The target is a putative short-chain dehydrogenase/reductase from Diplodia seriata, possibly a single domain of the protein. Its site combines an exposed strand and the adjoining loops with a largely hydrophobic helical surface. A 63-residue minibinder lays its second strand along the target's and rests its first helix on that surface.

Target sequence: MDVTKAADWKAAIDAAVHKHGHVDILVNNAGTTYKNKPTVDVTEDEWEKVFNVNVKSVFLGSNAFIPSVIERGQGGVMINIASTGATRPRPGLVWYNSTKAAVSNATKGLAAEYGPHGIRVNSVCPLLSGTGLFESFVGLPPTPENMQKFLFNVPMGRLCEPQDVAGACLFLASDDAKFVTGINMEVDGGKCI

Starting binder: MKDYNFIYIDKDTGKAIIVAAAPDASEETKELNLAIAKRLAKYFFGSDKVERLSGPWVDEEDL

Predicted complex (target, then binder):
Amino acid sequence: MDVTKAADWKAAIDAAVHKHGHVDILVNNAGTTYKNKPTVDVTEDEWEKVFNVNVKSVFLGSNAFIPSVIERGQGGVMINIASTGATRPRPGLVWYNSTKAAVSNATKGLAAEYGPHGIRVNSVCPLLSGTGLFESFVGLPPTPENMQKFLFNVPMGRLCEPQDVAGACLFLASDDAKFVTGINMEVDGGKCI
Amino acid sequence: MKDYNFIYIDKDTGKAIIVAAAPDASEETKELNLAIAKRLAKYFFGSDKVERLSGPWVDEEDL
């Protein structure tokens, strides 16, 4: 499925409903970036790619998911994977961070609009996960020295891991979060405080 | 590693779950997508087996 194509979203929702009768939980985990650089050096192609992947995918996913959930009338859950860059941006990723701020704000708007239909909409805002993306996000090689400098402002002293995000998503999807909607939940070891 | 969009159904609770990622996602984004899908599947079904929207069933050893 290409998350930037409306037809692919329709096909995915239709396949799920045909096979399983409904869809109850959507996690929008589409994300891409360009390599850290001065804002004036970002190309239109890089700008369009991050907006198409990071923002348009949430728009198209919402248009496919929300009507299906409302029609069934049993409520639903949307979880959007944003970033700490939405609230505490670093130099060199202005437009990537802007896309994640758009996702965080759309989360609030969707929660407010569709709360009456029993649809909860929240975001998870992870810190950088894994050393493979460190250079692209930070603009420096992932040496022990550069890692230590990055982690200086992380109270828990490590990068985010996939299981940290998965645990937050589980909580937000579960009945333990039945009164939680419209939040942007940092999973960042205290980075954003 | 193949690009994954996961769907999972708990017949007992009636839940169906989509975890969506771009087809050209980084290896880190693919790992995150799978970790989310497996964690939700384990909670709702007691099993971390997941189904791709367009492909065969995915076992742990295929990842």

The structures and all effects on binding are a prediction model's presumably reasonable guesses, not measurements. Each mutant is built on the running best and compared with it.

What happens when the binder changes isoleucine 9 to arginine and alanine 22 to glutamine? The result is a predicted gain, and this mutant becomes the running best. Loop residue Ala22 hardly reached the target, whereas Gln22 rests against target Ala30 and Val53 and hydrogen-bonds to the backbone of Gly31. On the binder's first strand, Arg9 meets target His20 as isoleucine did, so glutamine's longer, polar reach is the likelier explanation.

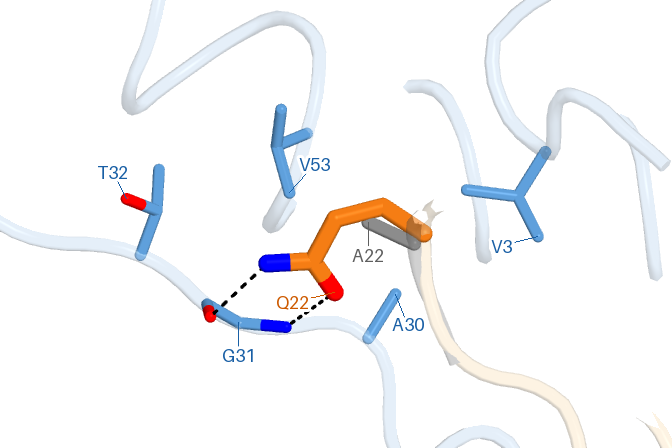
Alanine 22 to glutamine near target Ala30, Gly31 and Val53, with the old side chain gray, the new one orange and target residues blue. In every panel, a dashed line is a polar contact in that particular model; the text counts only contacts that most of the models share.

How do lysine 15 to arginine and asparagine 33 to valine fare? They rank lower. Binder Arg15, on the second strand, simply inherits lysine's contact with target Asp24. In the binder helix, Val33 touches target Asn29 but cannot supply asparagine's hydrogen bond, a plausible cost. Binder Gln22 also loses touch with target Ala30.

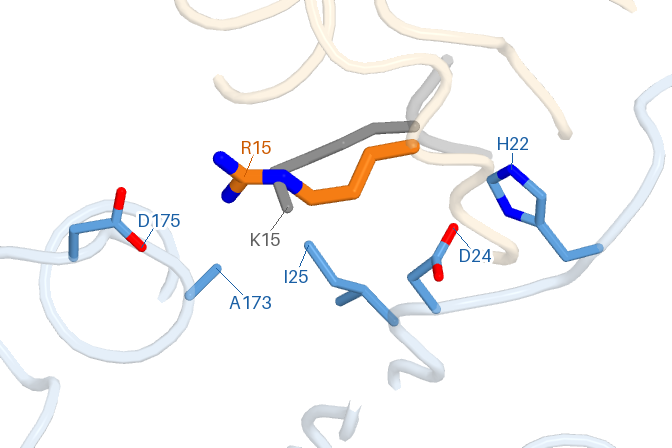
Lysine 15 to arginine near target His22 and Asp24.

What about alanine 21 to glycine, glutamine 22 to lysine, leucine 32 to asparagine and arginine 39 to glutamate? This mutant underperforms in silico. Binder Lys22 keeps glutamine's packing but lacks the hydrogen bond to target Gly31. In the helix, polar Asn32 retains target Pro162 while giving up Asn29 and Val165. Binder Glu39 still meets target Ala166 and Leu170, and position 21 stays marginal, so the changes at 22 and 32 look more costly.

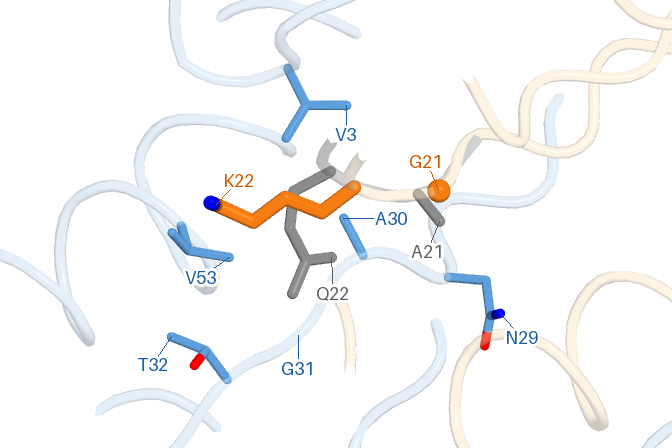
Glutamine 22 to lysine and alanine 21 to glycine near target Ala30, Gly31 and Val53.

Where do arginine 9 to isoleucine and lysine 15 to arginine leave the design? It ranks about the same, and the running best stays. Binder Ile9 keeps the contact with target His20. Arg15 now touches target His22 and forms a salt bridge with Asp24, though an exposed charge pair may add little in water. The tie suggests that Gln22 drove the earlier predicted gain and Val33 the loss that followed.

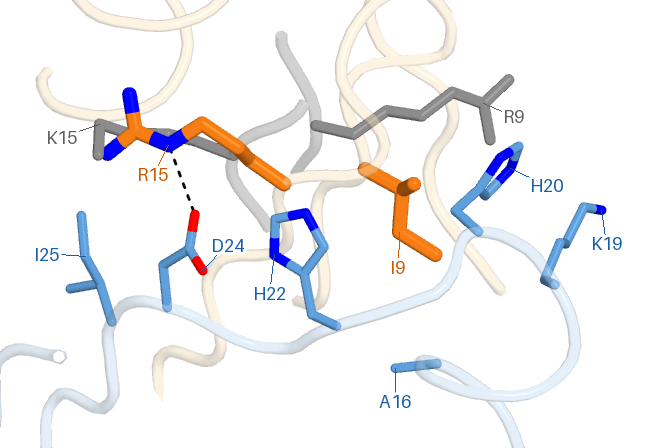
Lysine 15 to arginine and arginine 9 to isoleucine near target His20, His22 and Asp24.

What follows from lysine 15 to glutamine and alanine 21 to threonine? The mutant ranks higher, and both mutations are carried forward. Where lysine only leaned on target Asp24, Gln15 hydrogen-bonds to it and also touches His22. Binder Arg9 trades its contact with target His20 for hydrogen bonds to the backbone of target Ala16 and His18. Binder Thr21 remains on the fringe, so this reorganized polar network may be what helps.

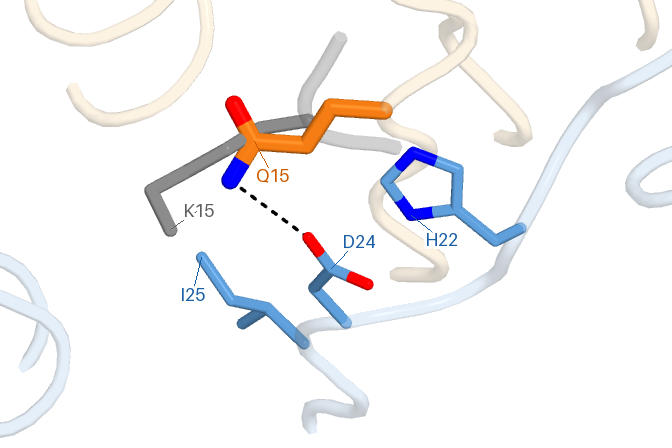
Lysine 15 to glutamine near target His22, Asp24 and Ile25.

How does the binder respond to aspartate 10 to histidine and alanine 41 to isoleucine? It outperforms the running best in silico and replaces it. Neither position, on the first strand and the helix respectively, touches the target steadily before or after. Elsewhere, binder Ile36 gains contact with target Ile81 and Val165, and binder Leu53 with target Ala16. The helix may sit better, but direct contacts offer no explanation.

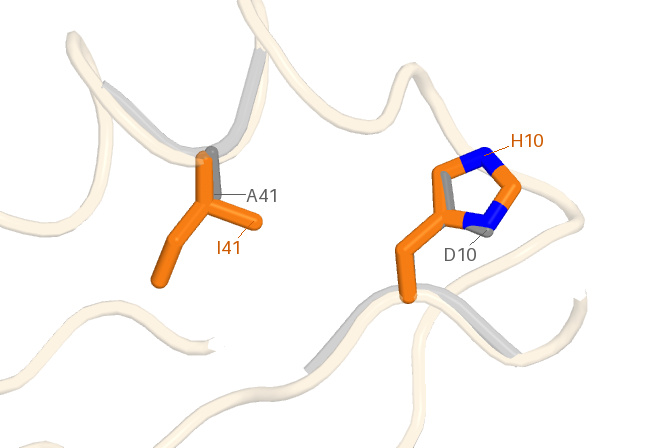
Aspartate 10 to histidine and alanine 41 to isoleucine, with no target residue close enough to draw.

What comes of arginine 9 to glutamate, glutamine 15 to asparagine, arginine 39 to leucine and phenylalanine 44 to arginine? A predicted loss. Binder Glu9 cannot donate arginine's hydrogen bonds to the target backbone, and Asn15 bonds to target His22 and Arg72 instead of Asp24. Binder Leu39 preserves the old contacts. Arg44 hydrogen-bonds to the backbone of target Ala173 but abandons phenylalanine's packing against Ile25 and Ala173, probably a poor trade on a nonpolar patch.

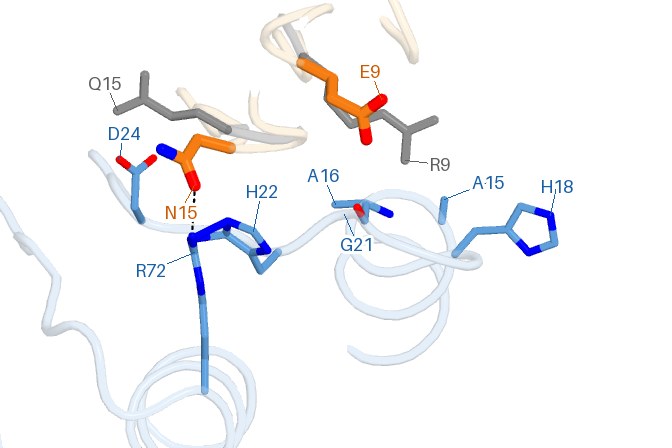
Glutamine 15 to asparagine and arginine 9 to glutamate near target Ala16, His18, His22, Asp24 and Arg72.

What is the effect of glutamine 22 to tyrosine and glutamate 28 to valine? The pair ranks lower. Binder Tyr22 spreads across target Val3, Thr4, Lys49 and Val53, but the hydrogen bond to Gly31 disappears. So does the salt bridge from binder Asp24 to target Lys49, perhaps displaced by the ring. In the helix, Val28 keeps target Leu133 and exchanges Gly132 for Ser129. Broader packing apparently fails to repay the lost polar bonds.

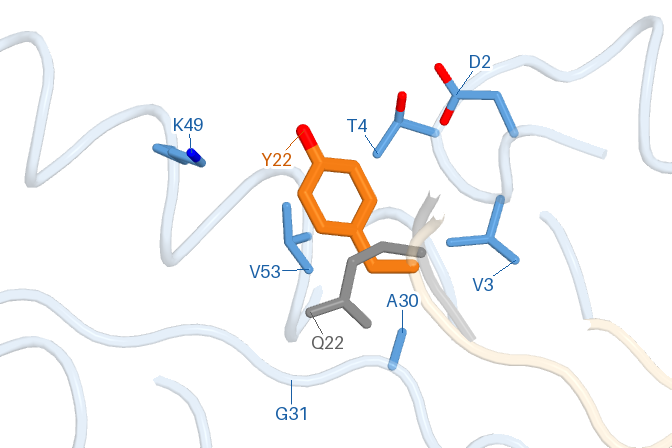
Glutamine 22 to tyrosine near target Val3, Thr4, Gly31, Lys49 and Val53.

And alanine 35 to isoleucine with arginine 39 to asparagine, both in the binder helix? They underperform in silico. Ile35 adds target Gln163 to alanine's contact with Pro162, but short Asn39 only grazes target Ala166 and Leu170, which arginine's long stem covered. Binder Ile36 also loses target Ile81 and Val165. Either extra bulk at 35 or reduced reach at 39 could be responsible.

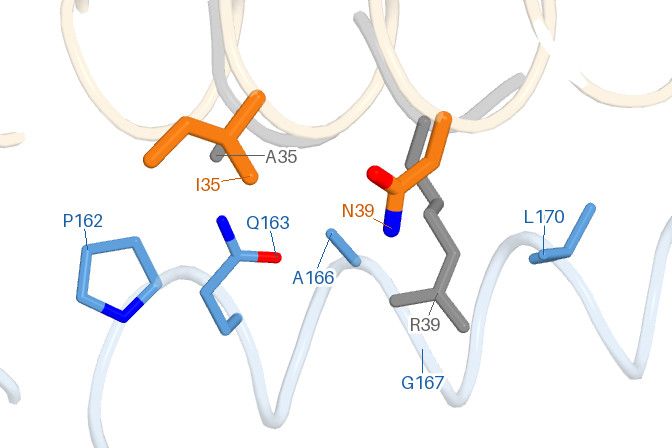
Arginine 39 to asparagine and alanine 35 to isoleucine near target Pro162, Gln163, Ala166 and Leu170.

How do isoleucine 7 to lysine, alanine 16 to threonine, glutamate 31 to aspartate and leucine 53 to alanine compare? They bring a large predicted loss. On the binder's third strand, Ala53 falls short of the packing leucine made with target Ala16. Binder Lys7 still touches target Ala12, but puts a charge beside a nonpolar residue. Binder Thr16 keeps its backbone pairing and may crowd the interface, while Gln15 loses its hydrogen bond to target Asp24. Position 31 remains peripheral, which points toward the strand mutations.

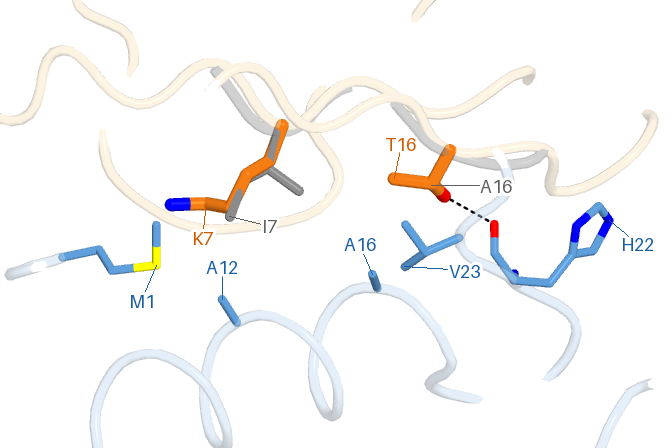
Alanine 16 to threonine and isoleucine 7 to lysine near target Ala12, Ala16, His22 and Val23.

What do tyrosine 4 to lysine and asparagine 5 to serine do in the binder's opening loop? They rank lower. Ser5 still touches target Met1 but lacks asparagine's hydrogen bond to its backbone. Lys4 merely brushes that methionine, and tyrosine had no steady target contact. Farther away, binder Ile36 loses target Ile81 and Val165. The local contacts leave the cause uncertain.

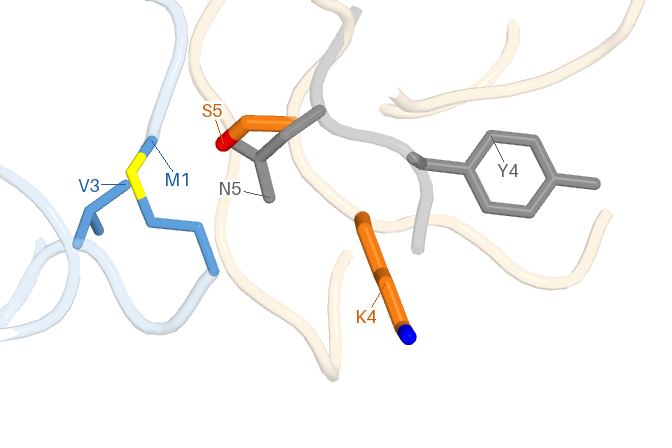
Asparagine 5 to serine and tyrosine 4 to lysine near target Met1 and Val3.

What if the helix takes arginine 39 to asparagine and phenylalanine 44 to methionine? The mutant ranks far lower, and the binder shifts on the target. Asn39 leaves target Ala166 and Leu170 for Pro162 and Gln163. Met44 keeps target Ile25 but swaps Ala173 for Cys169 and Leu170. Binder Arg9 also loses its hydrogen bonds to the target backbone. The long arginine and rigid aromatic ring may together hold the helix in place.

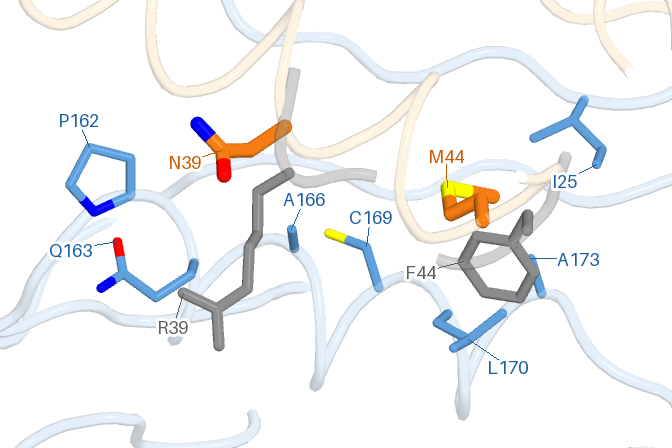
Phenylalanine 44 to methionine and arginine 39 to asparagine near target Ile25, Pro162, Leu170 and Ala173, with the old binder laid onto the new pose.

How does isoleucine 18 to tryptophan fare alongside asparagine 33 to lysine? The predicted loss is large. On the pairing strand, Trp18 keeps the backbone bonds and target Leu26, loses Val23, and reaches Met1, Trp9, Ala12 and Ile13. Binder Lys33 forfeits the hydrogen bond to target Asn29, and binder Ile36 loses target Ile81 and Val165. The bulky ring may disturb the fit, though the missing hydrogen bond could also contribute.

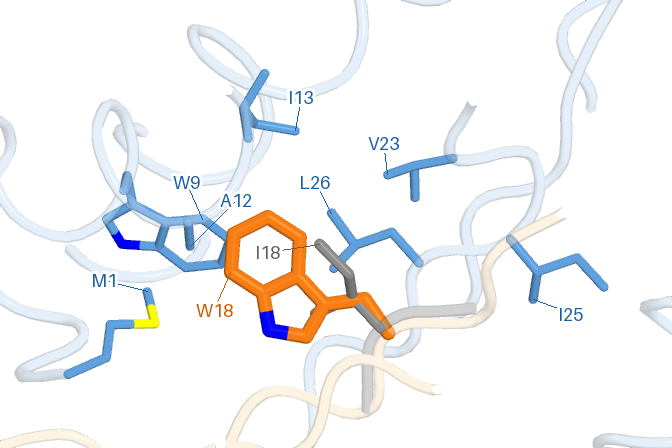
Isoleucine 18 to tryptophan near target Trp9, Ala12, Ile13, Val23 and Leu26.

What results from lysine 2 to glutamate, asparagine 5 to serine, serine 47 to alanine and valine 58 to isoleucine? This mutant outperforms in silico and becomes the running best. All are binder loop positions, and only Ser5 steadily touches the target, again meeting Met1 without asparagine's hydrogen bond. The contacts do not explain the improvement. Serine is evidently tolerated here, which casts suspicion on replacing Tyr4 earlier.

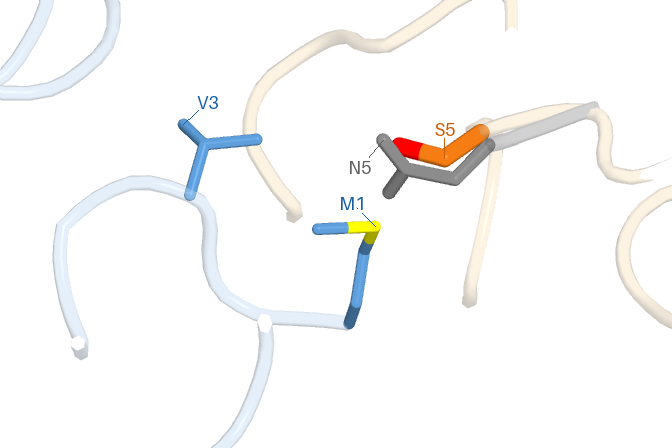
Asparagine 5 to serine near target Met1 and Val3.

What happens with arginine 9 to isoleucine and isoleucine 36 to arginine? They underperform by a wide margin in silico. Binder Ile36 nestled among target Val27, Ile81, Val165, Ala166 and Cys169, whereas Arg36 meets only Pro162 and Val165. Binder Ile9 exchanges hydrogen bonds to the target backbone for contact with His20. Since isoleucine at 9 was tolerated earlier, bringing a charge to the hydrophobic pocket is the likelier cause.

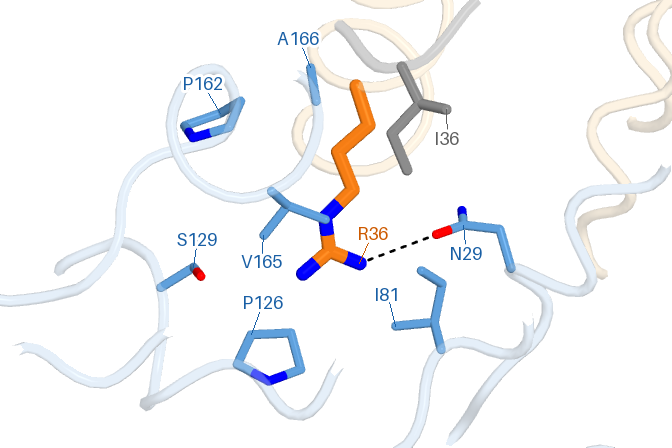
Isoleucine 36 to arginine near target Ile81, Pro162, Val165 and Ala166.

The best design overall ranks far higher than the start and has a confidently predicted interface. It carries the mutations to Glu2, Ser5, Arg9, His10, Gln15, Thr21, Gln22, Ile41, Ala47 and Ile58.

Final binder: MEDYSFIYRHKDTGQAIIVATQPDASEETKELNLAIAKRLIKYFFGADKVERLSGPWIDEEDL

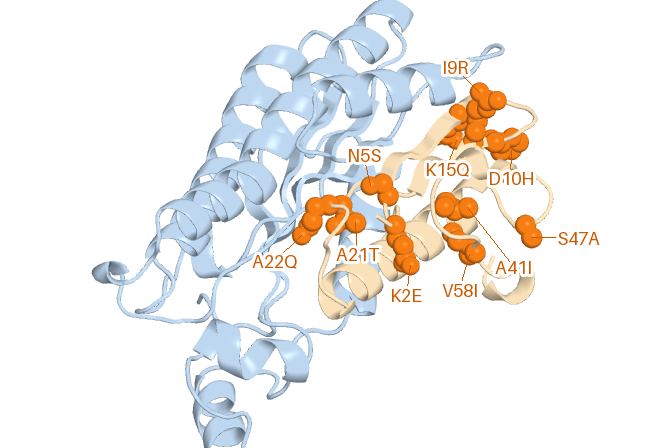
The final complex, with the target pale blue, the binder pale orange and side chains that differ from the start as orange spheres.

The predictions favor a binder whose residues 14 to 20 pair through their backbone with the target stretch from His22 to Ala30, with modest nonpolar side chains at binder Ala16 and Ile18. On the helix, they favor hydrophobic Leu32, Ile36 and Phe44, plus a long side chain at 39, covering target Ile25, Val27 and the surface from Pro162 to Ala173. Binder Ile7 and Leu53 add nonpolar cover for target Ala12 and Ala16.

Around this core, the favored polar side chains each have a partner: binder Gln22 with target Gly31, Gln15 with target Asp24, Asn33 with target Asn29, and Arg9 with the backbone of target Ala16 and His18. Because the mutations came in groups, individual preferences remain inferences. The predictions argue against charge at binder positions 36 and 44, shortening 39 to asparagine or 53 to alanine, and large rings at 18 or 22, even when those rings touch more of the target.